The starting design is an 88-residue minibinder modelled against a C-type lectin domain-containing protein from Haemonchus contortus. Its first strand lies alongside a strand near the target's C-terminus, paired backbone to backbone.

Target sequence: FHCSCWQIFGHMPSLTFRIIIGVELFIRVAATAISGPIPCSPYITNPKNGKCYRKYCDLQEAASASEMCRYMGGQLVTICDKDDNDLIAGLAILHPDHLDALNSVWIGLVRNPIDRSQWEWLSGENCTYRSWFASEPNDMGGNENHVHMNTKTEYYDTWNDISLSYKFHYVCEWTQCPSQEIIVDGE

Starting design: KRKRFRVLVTTSSNDPYLETKIIVTYDPDTDELVFTILITDEDGDVTEFVFTVDVDDDVFPGEETVVKTLYVGEDYVDVEFVITKLPN

Structure prediction before any mutation:
């Protein structure tokens, strides 16, 4: 048993970072409260429009997944046609969560809160393509406002509306791939 | 004499199974930045790409962009490096 210090660094006013250091006893803090997004794919470019995608494997409720994408400067993915859907499905099947019976990813389609027959992309794009499974969307219980893409074989690449209580992996999009910084300090 | 550089790296791939590792070092003997790109495929096979950028004060303008498409069979990784000389 190790008591370890964990660091949550805040660099901006809207986030709170906590640093807990255990000198005599290293307390291993579970990542549940502090872990950031966990990428589980490379960045993939959509050749049609130059958009960039990445899958994340930290399990999140829909609202939290959306917030994670936005924190990274992107948003949950918008799917405008079958080619987009195929590309995203190829990401969605990577590194499945064996504990998740649905093996799904959140996408950026949300039900309009005023007109429940209408759906909106979080990006604001006006794409009308849909890939609903069978009789979806069904709004079971009147509270199914978020959309996931199925990865299981019998439902592969189809969409379902679902309530906030589920946690899935998620796919973020950007207008161009984010960059990384390397500092080279030569002597 | 000490030289410092910032390298902004953007990578993307057509194949979600390709893993890319990038290493940038400075060679004081040649006055060059050395870029090593290692692409690991799904089978664990590694392909290595190496190139250099001359950063001698007489030829380096202080900022340079390098764009490459690196092929592994029919698959590829696109890389962009924006290189900036930092003040001493």
């Amino acid at each position: 048993f190790h008591c370890s210090c964990w660091q949550i660094f805040g660099h901006m006013p809207s986030l709170t970072f906590r640093i807990i250091i255990g000198v005599e006893l290293f307390i291993r803090v579970a990542a549940t409260a502090i872990s950031g997004p966990i990428p589980c794919s490379p960045y993939i470019t959509n050749p049609k429009n130059g958009k960039c995608y990445r899958k994340y494997c930290d399990l999140q409720e829909a609202a939290s997944a959306s917030e994670m994408c936005r924190y990274m400067g992107g948003q949950l993915v918008t799917i405008c046609d079958k080619d987009d859907n195929d590309l995203i499905a190829g990401l969605a099947i990577l590194h499945p969560d064996h504990l998740d019976a649905l093996n799904s990813v959140w996408i950026g389609l949300v039900r309009n809160p005023i007109d429940r027959s209408q759906w909106e992309w979080l990006s604001g794009e006006n794409c009308t393509y849909r890939s609903w499974f069978a009789s979806e969307p069904n709004d079971m219980g009147g509270n199914e406002n978020h959309v996931h893409m199925n990865t299981k074989t019998e439902y592969y690449d189809t969409w379902n509306d679902i309530s906030l209580s589920y946690k899935f992996h998620y796919v973020c999009e950007w207008t161009q791939c984010p960059s990384q910084e390397i500092i080279v300090d030569g002597e | 004499k000490r030289k410092r550089f910032r390298v902004l790296v953007t990578t993307s791939s057509n194949d979600p199974y390709l893993e890319t590792k990038i290493i940038v070092t400075y060679d004081p003997d040649t006055d060059e930045l050395v870029f090593t790109i290692l692409i690991t495929d799904e089978d664990g096979d590694v392909t290595e790409f190496v190139f250099t950028v001359d950063v001698d004060d007489d030829v380096f303008p202080g900022e340079e962009t390098v764009v490459k498409t690196l092929y592994v069979g029919e698959d590829y990784v696109d890389v962009e490096f924006v290189i900036t000389k930092l003040p001493n």

Binder Lys3, Phe5, Val7 and Val9 form backbone hydrogen bonds with target Gly186, Val184, Ile182 and Gln180, respectively. Binder Arg2 and Arg4 make salt bridges to target Asp185, and Arg6 to target Glu181. Further along, binder Ser12, Ser13, Pro16 and Tyr17 meet a target patch comprising Tyr43, Ile44, Thr45 and Leu94. All structures here are computed, so every effect on binding is a prediction, not a measurement. Substitutions are always in the binder.

## Mutant 1: T20I

Thr20, on the second strand, has no lasting contact with the target. With T20I the design is superior by the score and becomes the current lead. Ile20 grazes target Pro42, binder Ser13 now rests against that proline, and binder Arg2 gains a salt bridge to target Glu187. A nonpolar neighbour plausibly suits the proline ring.

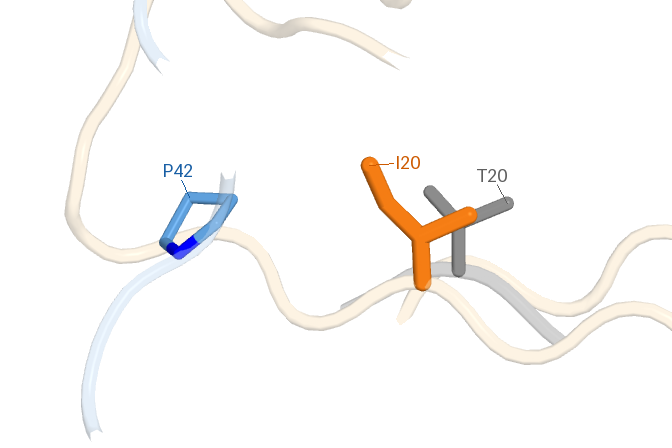
T20I beside target Pro42, with the old side chain gray, the new one orange and the target blue. Each close-up shows one of several predicted models, with close polar atoms joined by dashes; the text follows the consensus of the predictions, so the two can differ.

## Mutant 2: S12N and Y17N

Ser12 lies against target Tyr43 and hydrogen-bonds to target Thr45, while loop residue Tyr17 contacts target Leu94. Changing both to asparagine gives a mutant far inferior to the current lead. It cannot be placed reliably on the target; losing aromatic cover for the leucine may matter, but neither substitution is tested alone.

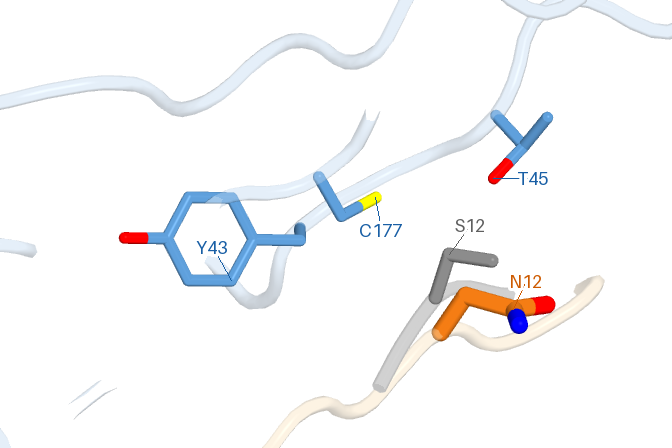
S12N with target Tyr43, Thr45 and Cys177.

## Mutant 3: K1L and F5Y

K1L replaces a terminal lysine that brushes target Gly186, and F5Y alters the strand residue paired with target Val184. The score is essentially unchanged, and the current lead stays. Tyr5 keeps the backbone bond, which needs no particular side chain, although binder Arg2 loses its salt bridge to target Asp185 and Arg4 its close packing there.

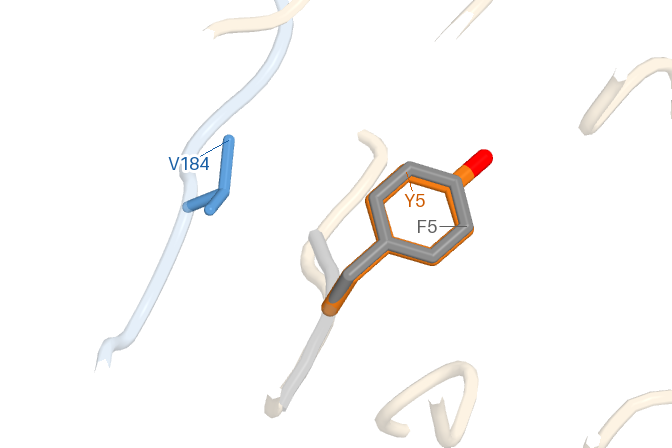
F5Y beside target Val184.

## Mutant 4: K1Q and R6E

Lys1, lightly touching target Gly186, becomes glutamine, and Arg6, lying across target Glu181 and Ile183, becomes glutamate. By the score this mutant is greatly inferior. No dependable binding arrangement emerges. Repulsion between the new carboxylate and target Glu181 is a reasonable suspicion, though K1Q could contribute.

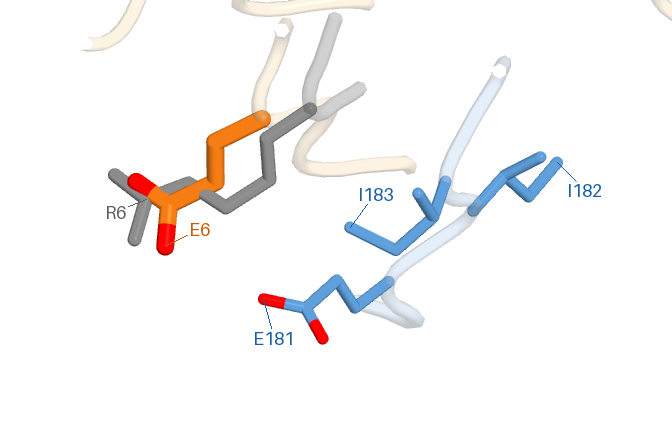
R6E laid onto the earlier pose, with target Glu181, Ile182 and Ile183.

## Mutant 5: D15N

D15N removes the charge from a loop aspartate that skims target Pro42 and Ile44. The result is far inferior to the current lead. Asn15 retains only the faint isoleucine contact, binder Ser13 leaves target Pro42, and binder Arg2 loses its bridge to target Glu187. These changes hardly explain so large a drop; the aspartate may help shape the loop.

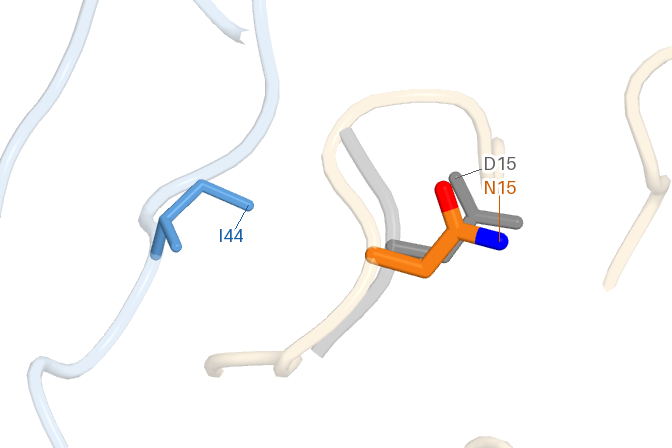
D15N near target Ile44.

## Mutant 6: K3T and V24K

Lys3, whose backbone pairs with target Gly186, becomes threonine, and second-strand Val24, which leans on target Val184, becomes lysine. Together they prove inferior by the score. Thr3 preserves the pairing, while Lys24 contacts target Ile182. Packing is lost between binder Val9 and that isoleucine, and between binder Arg4 and target Asp185. A charge may sit poorly in this hydrophobic cluster, although its effect is not isolated.

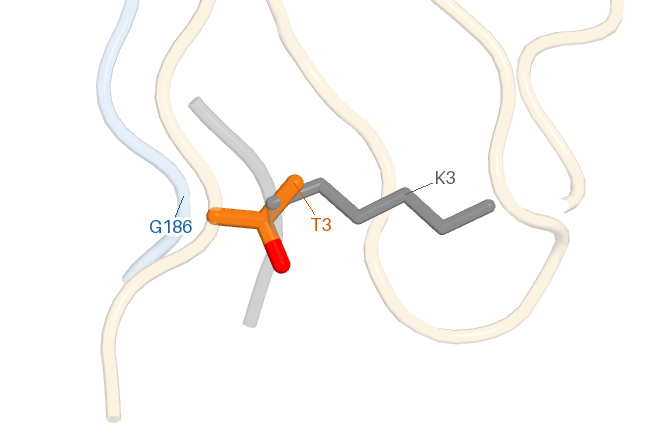
K3T beside target Gly186.

## Mutant 7: S13A and E19T

S13A changes a residue that touches target Pro42 and shares a backbone bond with target Tyr43; E19T changes a second-strand residue without a steady target partner. The mutant is superior by the score and becomes the current lead, retaining T20I. Ala13 keeps both interactions, and Thr19 remains out of contact. A methyl group may suit the proline better than a hydroxyl does, but the unchanged contacts cannot assign the credit.

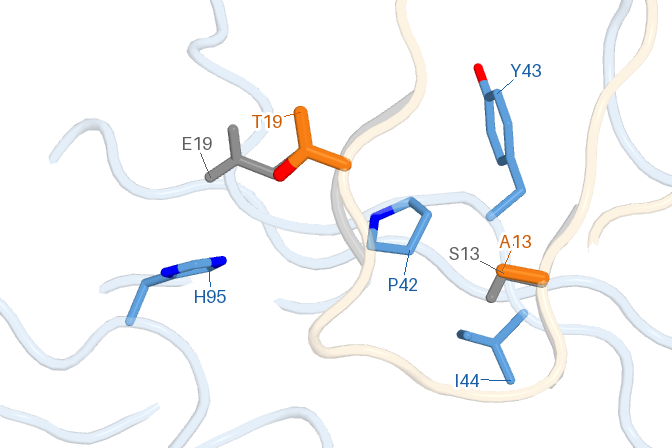
S13A and E19T with target Pro42, Tyr43, Ile44 and His95.

## Mutant 8: R4I and P16T

Isoleucine replaces Arg4, salt-bridged to target Asp185, and threonine replaces loop residue Pro16, nestled against target Ile44 and Leu94. The score rates this pair as far inferior. The binder shifts, with Ile4 only grazing target Ile183, Val184 and Asp185, and Thr16 making no persistent contact. Weakening both ends of the interface at once may be responsible.

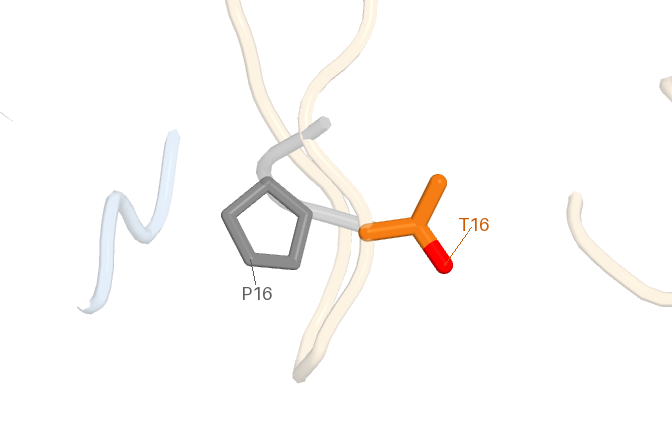
P16T, with the old binder laid onto the new pose and no target residue near enough to draw.

## Mutant 9: R6F and A13I

R6F puts a ring where arginine meets target Glu181 and Ile183, and A13I enlarges the residue beside target Pro42 and Tyr43. Against the current lead, the mutant is greatly inferior. Its position on the target is uncertain. Isoleucine might crowd the backbone pairing at position 13, but the phenylalanine could also be at fault.

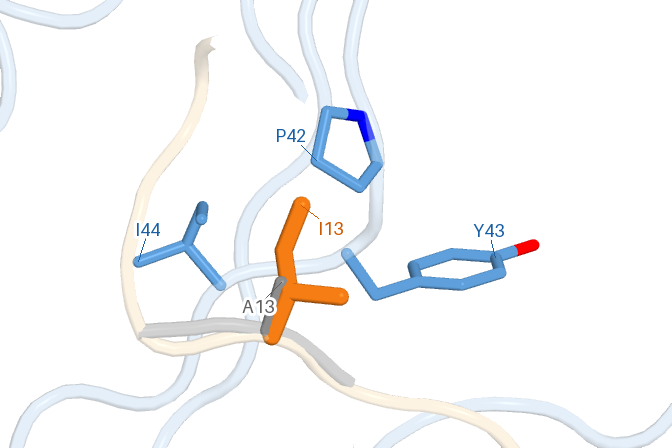
A13I laid onto the earlier pose, with target Pro42, Tyr43 and Ile44.

## Mutant 10: F5L and L33R

Both substitutions concern target Val184, which pairs with the backbone of binder Phe5 and touches Leu33 on the binder's third strand. A far inferior score follows, and the modelled complex is unreliable. Arginine probably fits badly beside the nonpolar valine, and removing the phenyl ring might also loosen the binder's fold.

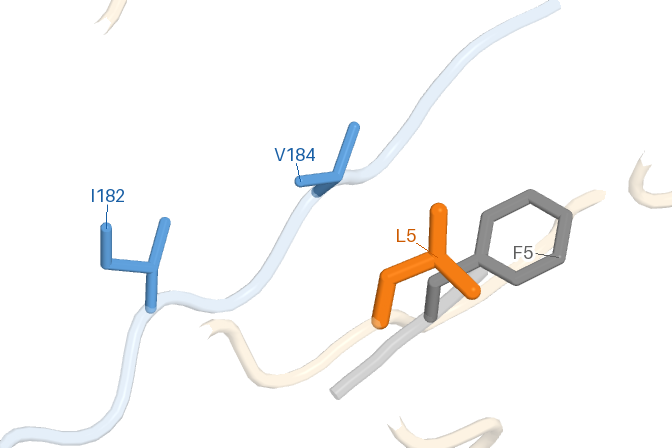
F5L laid onto the earlier pose, with target Ile182 and Val184.

## Mutant 11: T10N and A13T

Thr10, resting on target Cys177, becomes asparagine, while Ala13, next to target Pro42 and Tyr43, becomes threonine. This mutant is inferior by the score. Yet Asn10 hydrogen-bonds to target Ser179 and the backbone of target Cys177 and Pro178, Thr13 keeps alanine's contacts, and binder Ser12 regains a bond to target Thr45. The new bonds may not repay the cost of shedding water, or branching at position 13 may be unfavorable.

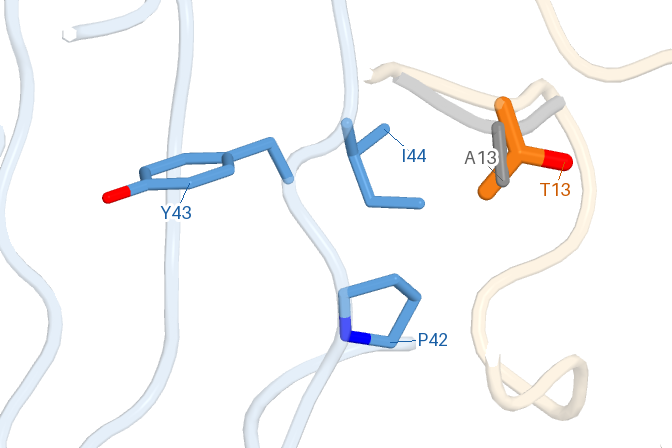
A13T with target Pro42, Tyr43 and Ile44.

## Mutant 12: L8K

L8K introduces a positive charge where first-strand Leu8 lies against target Glu181. The mutant scores about level with the current lead and is not kept. Lys8 contacts target Ser179 instead, forming no salt bridge, which may explain why the charge adds nothing.

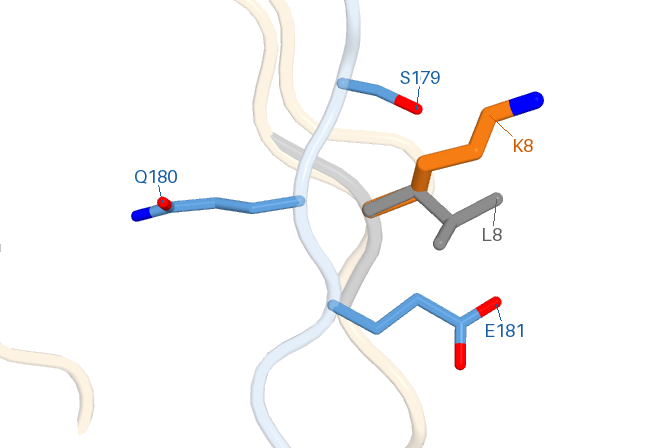
L8K with target Ser179, Gln180 and Glu181.

## Mutant 13: R4W and F5Y

Tryptophan replaces Arg4, the ionic partner of target Asp185, and tyrosine replaces Phe5, paired with target Val184. Neither superior nor inferior, the combination is set aside. Trp4 spreads over target Ile183, Val184 and Asp185; Tyr5 keeps its pairing and reaches target Gly186; binder Ser12 bonds to target Thr45. Broader packing may offset the missing salt bridge.

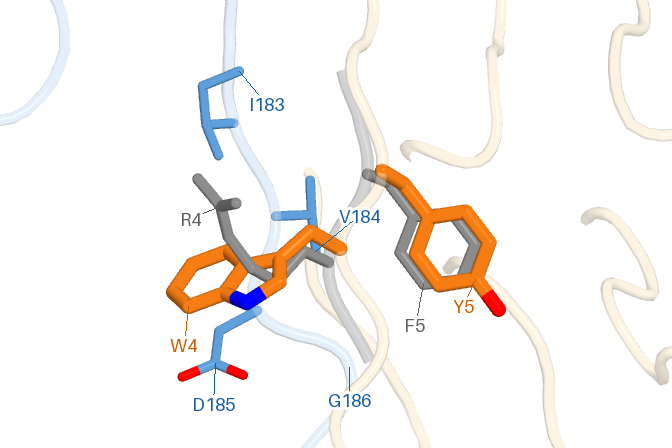
R4W and F5Y with target Ile183, Val184, Asp185 and Gly186.

## Mutant 14: R6I

Arg6, spanning target Glu181 and Ile183, becomes isoleucine. The score hardly moves, leaving the current lead in place. Ile6 touches only the glutamate, and binder Arg2 loses packing against target Glu187. Positive charge therefore appears dispensable at position 6.

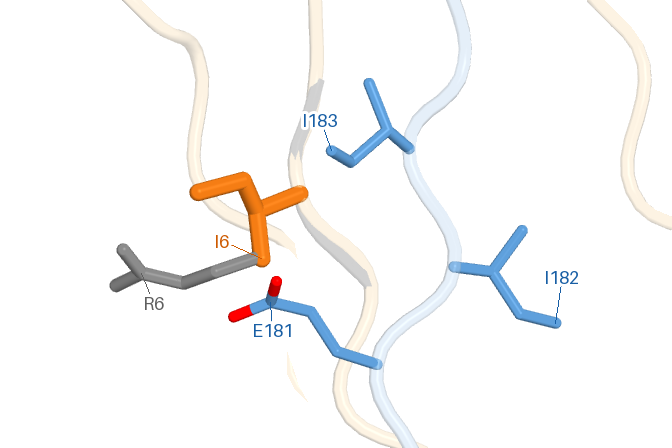
R6I with target Glu181, Ile182 and Ile183, the old binder laid onto the new pose.

## Mutant 15: L8F

L8F exchanges the leucine beside target Glu181 for an aromatic residue. Mutant and current lead are comparable by the score, so the leucine stays. Phe8 makes the same contact, suggesting that this position asks little of its side chain.

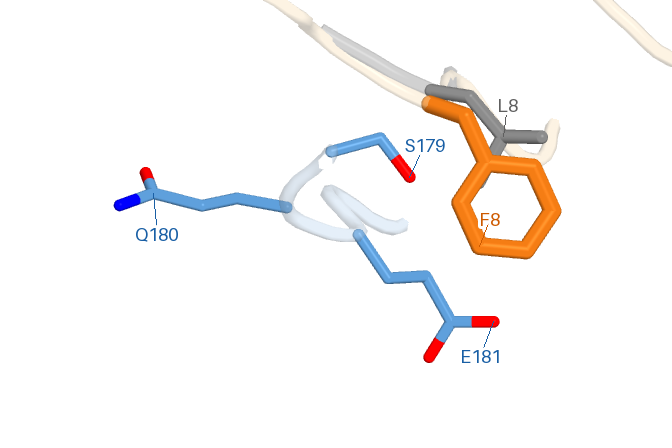
L8F with target Ser179, Gln180 and Glu181.

## What the predictions favor

The best design is mutant 7, carrying S13A, E19T and T20I. It is far superior to the start by the score, and its interface is predicted with confidence.

Final design: KRKRFRVLVTTSANDPYLTIKIIVTYDPDTDELVFTILITDEDGDVTEFVFTVDVDDDVFPGEETVVKTLYVGEDYVDVEFVITKLPN

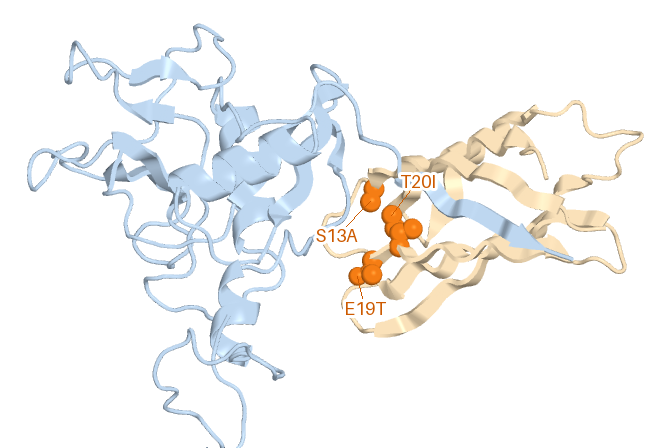
The final complex, with the target pale blue, the binder pale orange and side chains differing from the start as orange spheres.

The predictions favor a binder strand that pairs through positions 3, 5, 7 and 9 with the target's C-terminal strand, supported by nonpolar Val9, Val24 and Leu33 against target Ile182 and Val184. Binder Arg2 and Arg4 complement the target's acidic tail, although tryptophan at 4 is tolerated alongside tyrosine at 5. Position 6 accepts arginine or isoleucine, and position 8 leucine, lysine or phenylalanine.

Around target Pro42, Ile44 and Leu94, the favored binder has a small residue at 13 and isoleucine at 20, and retains Ser12, Asp15, Pro16 and Tyr17. D15N is the clearest change to avoid. Paired substitutions also argue, less firmly, against an acid or phenylalanine at 6, branching at 13, and positive charge at 24 or 33.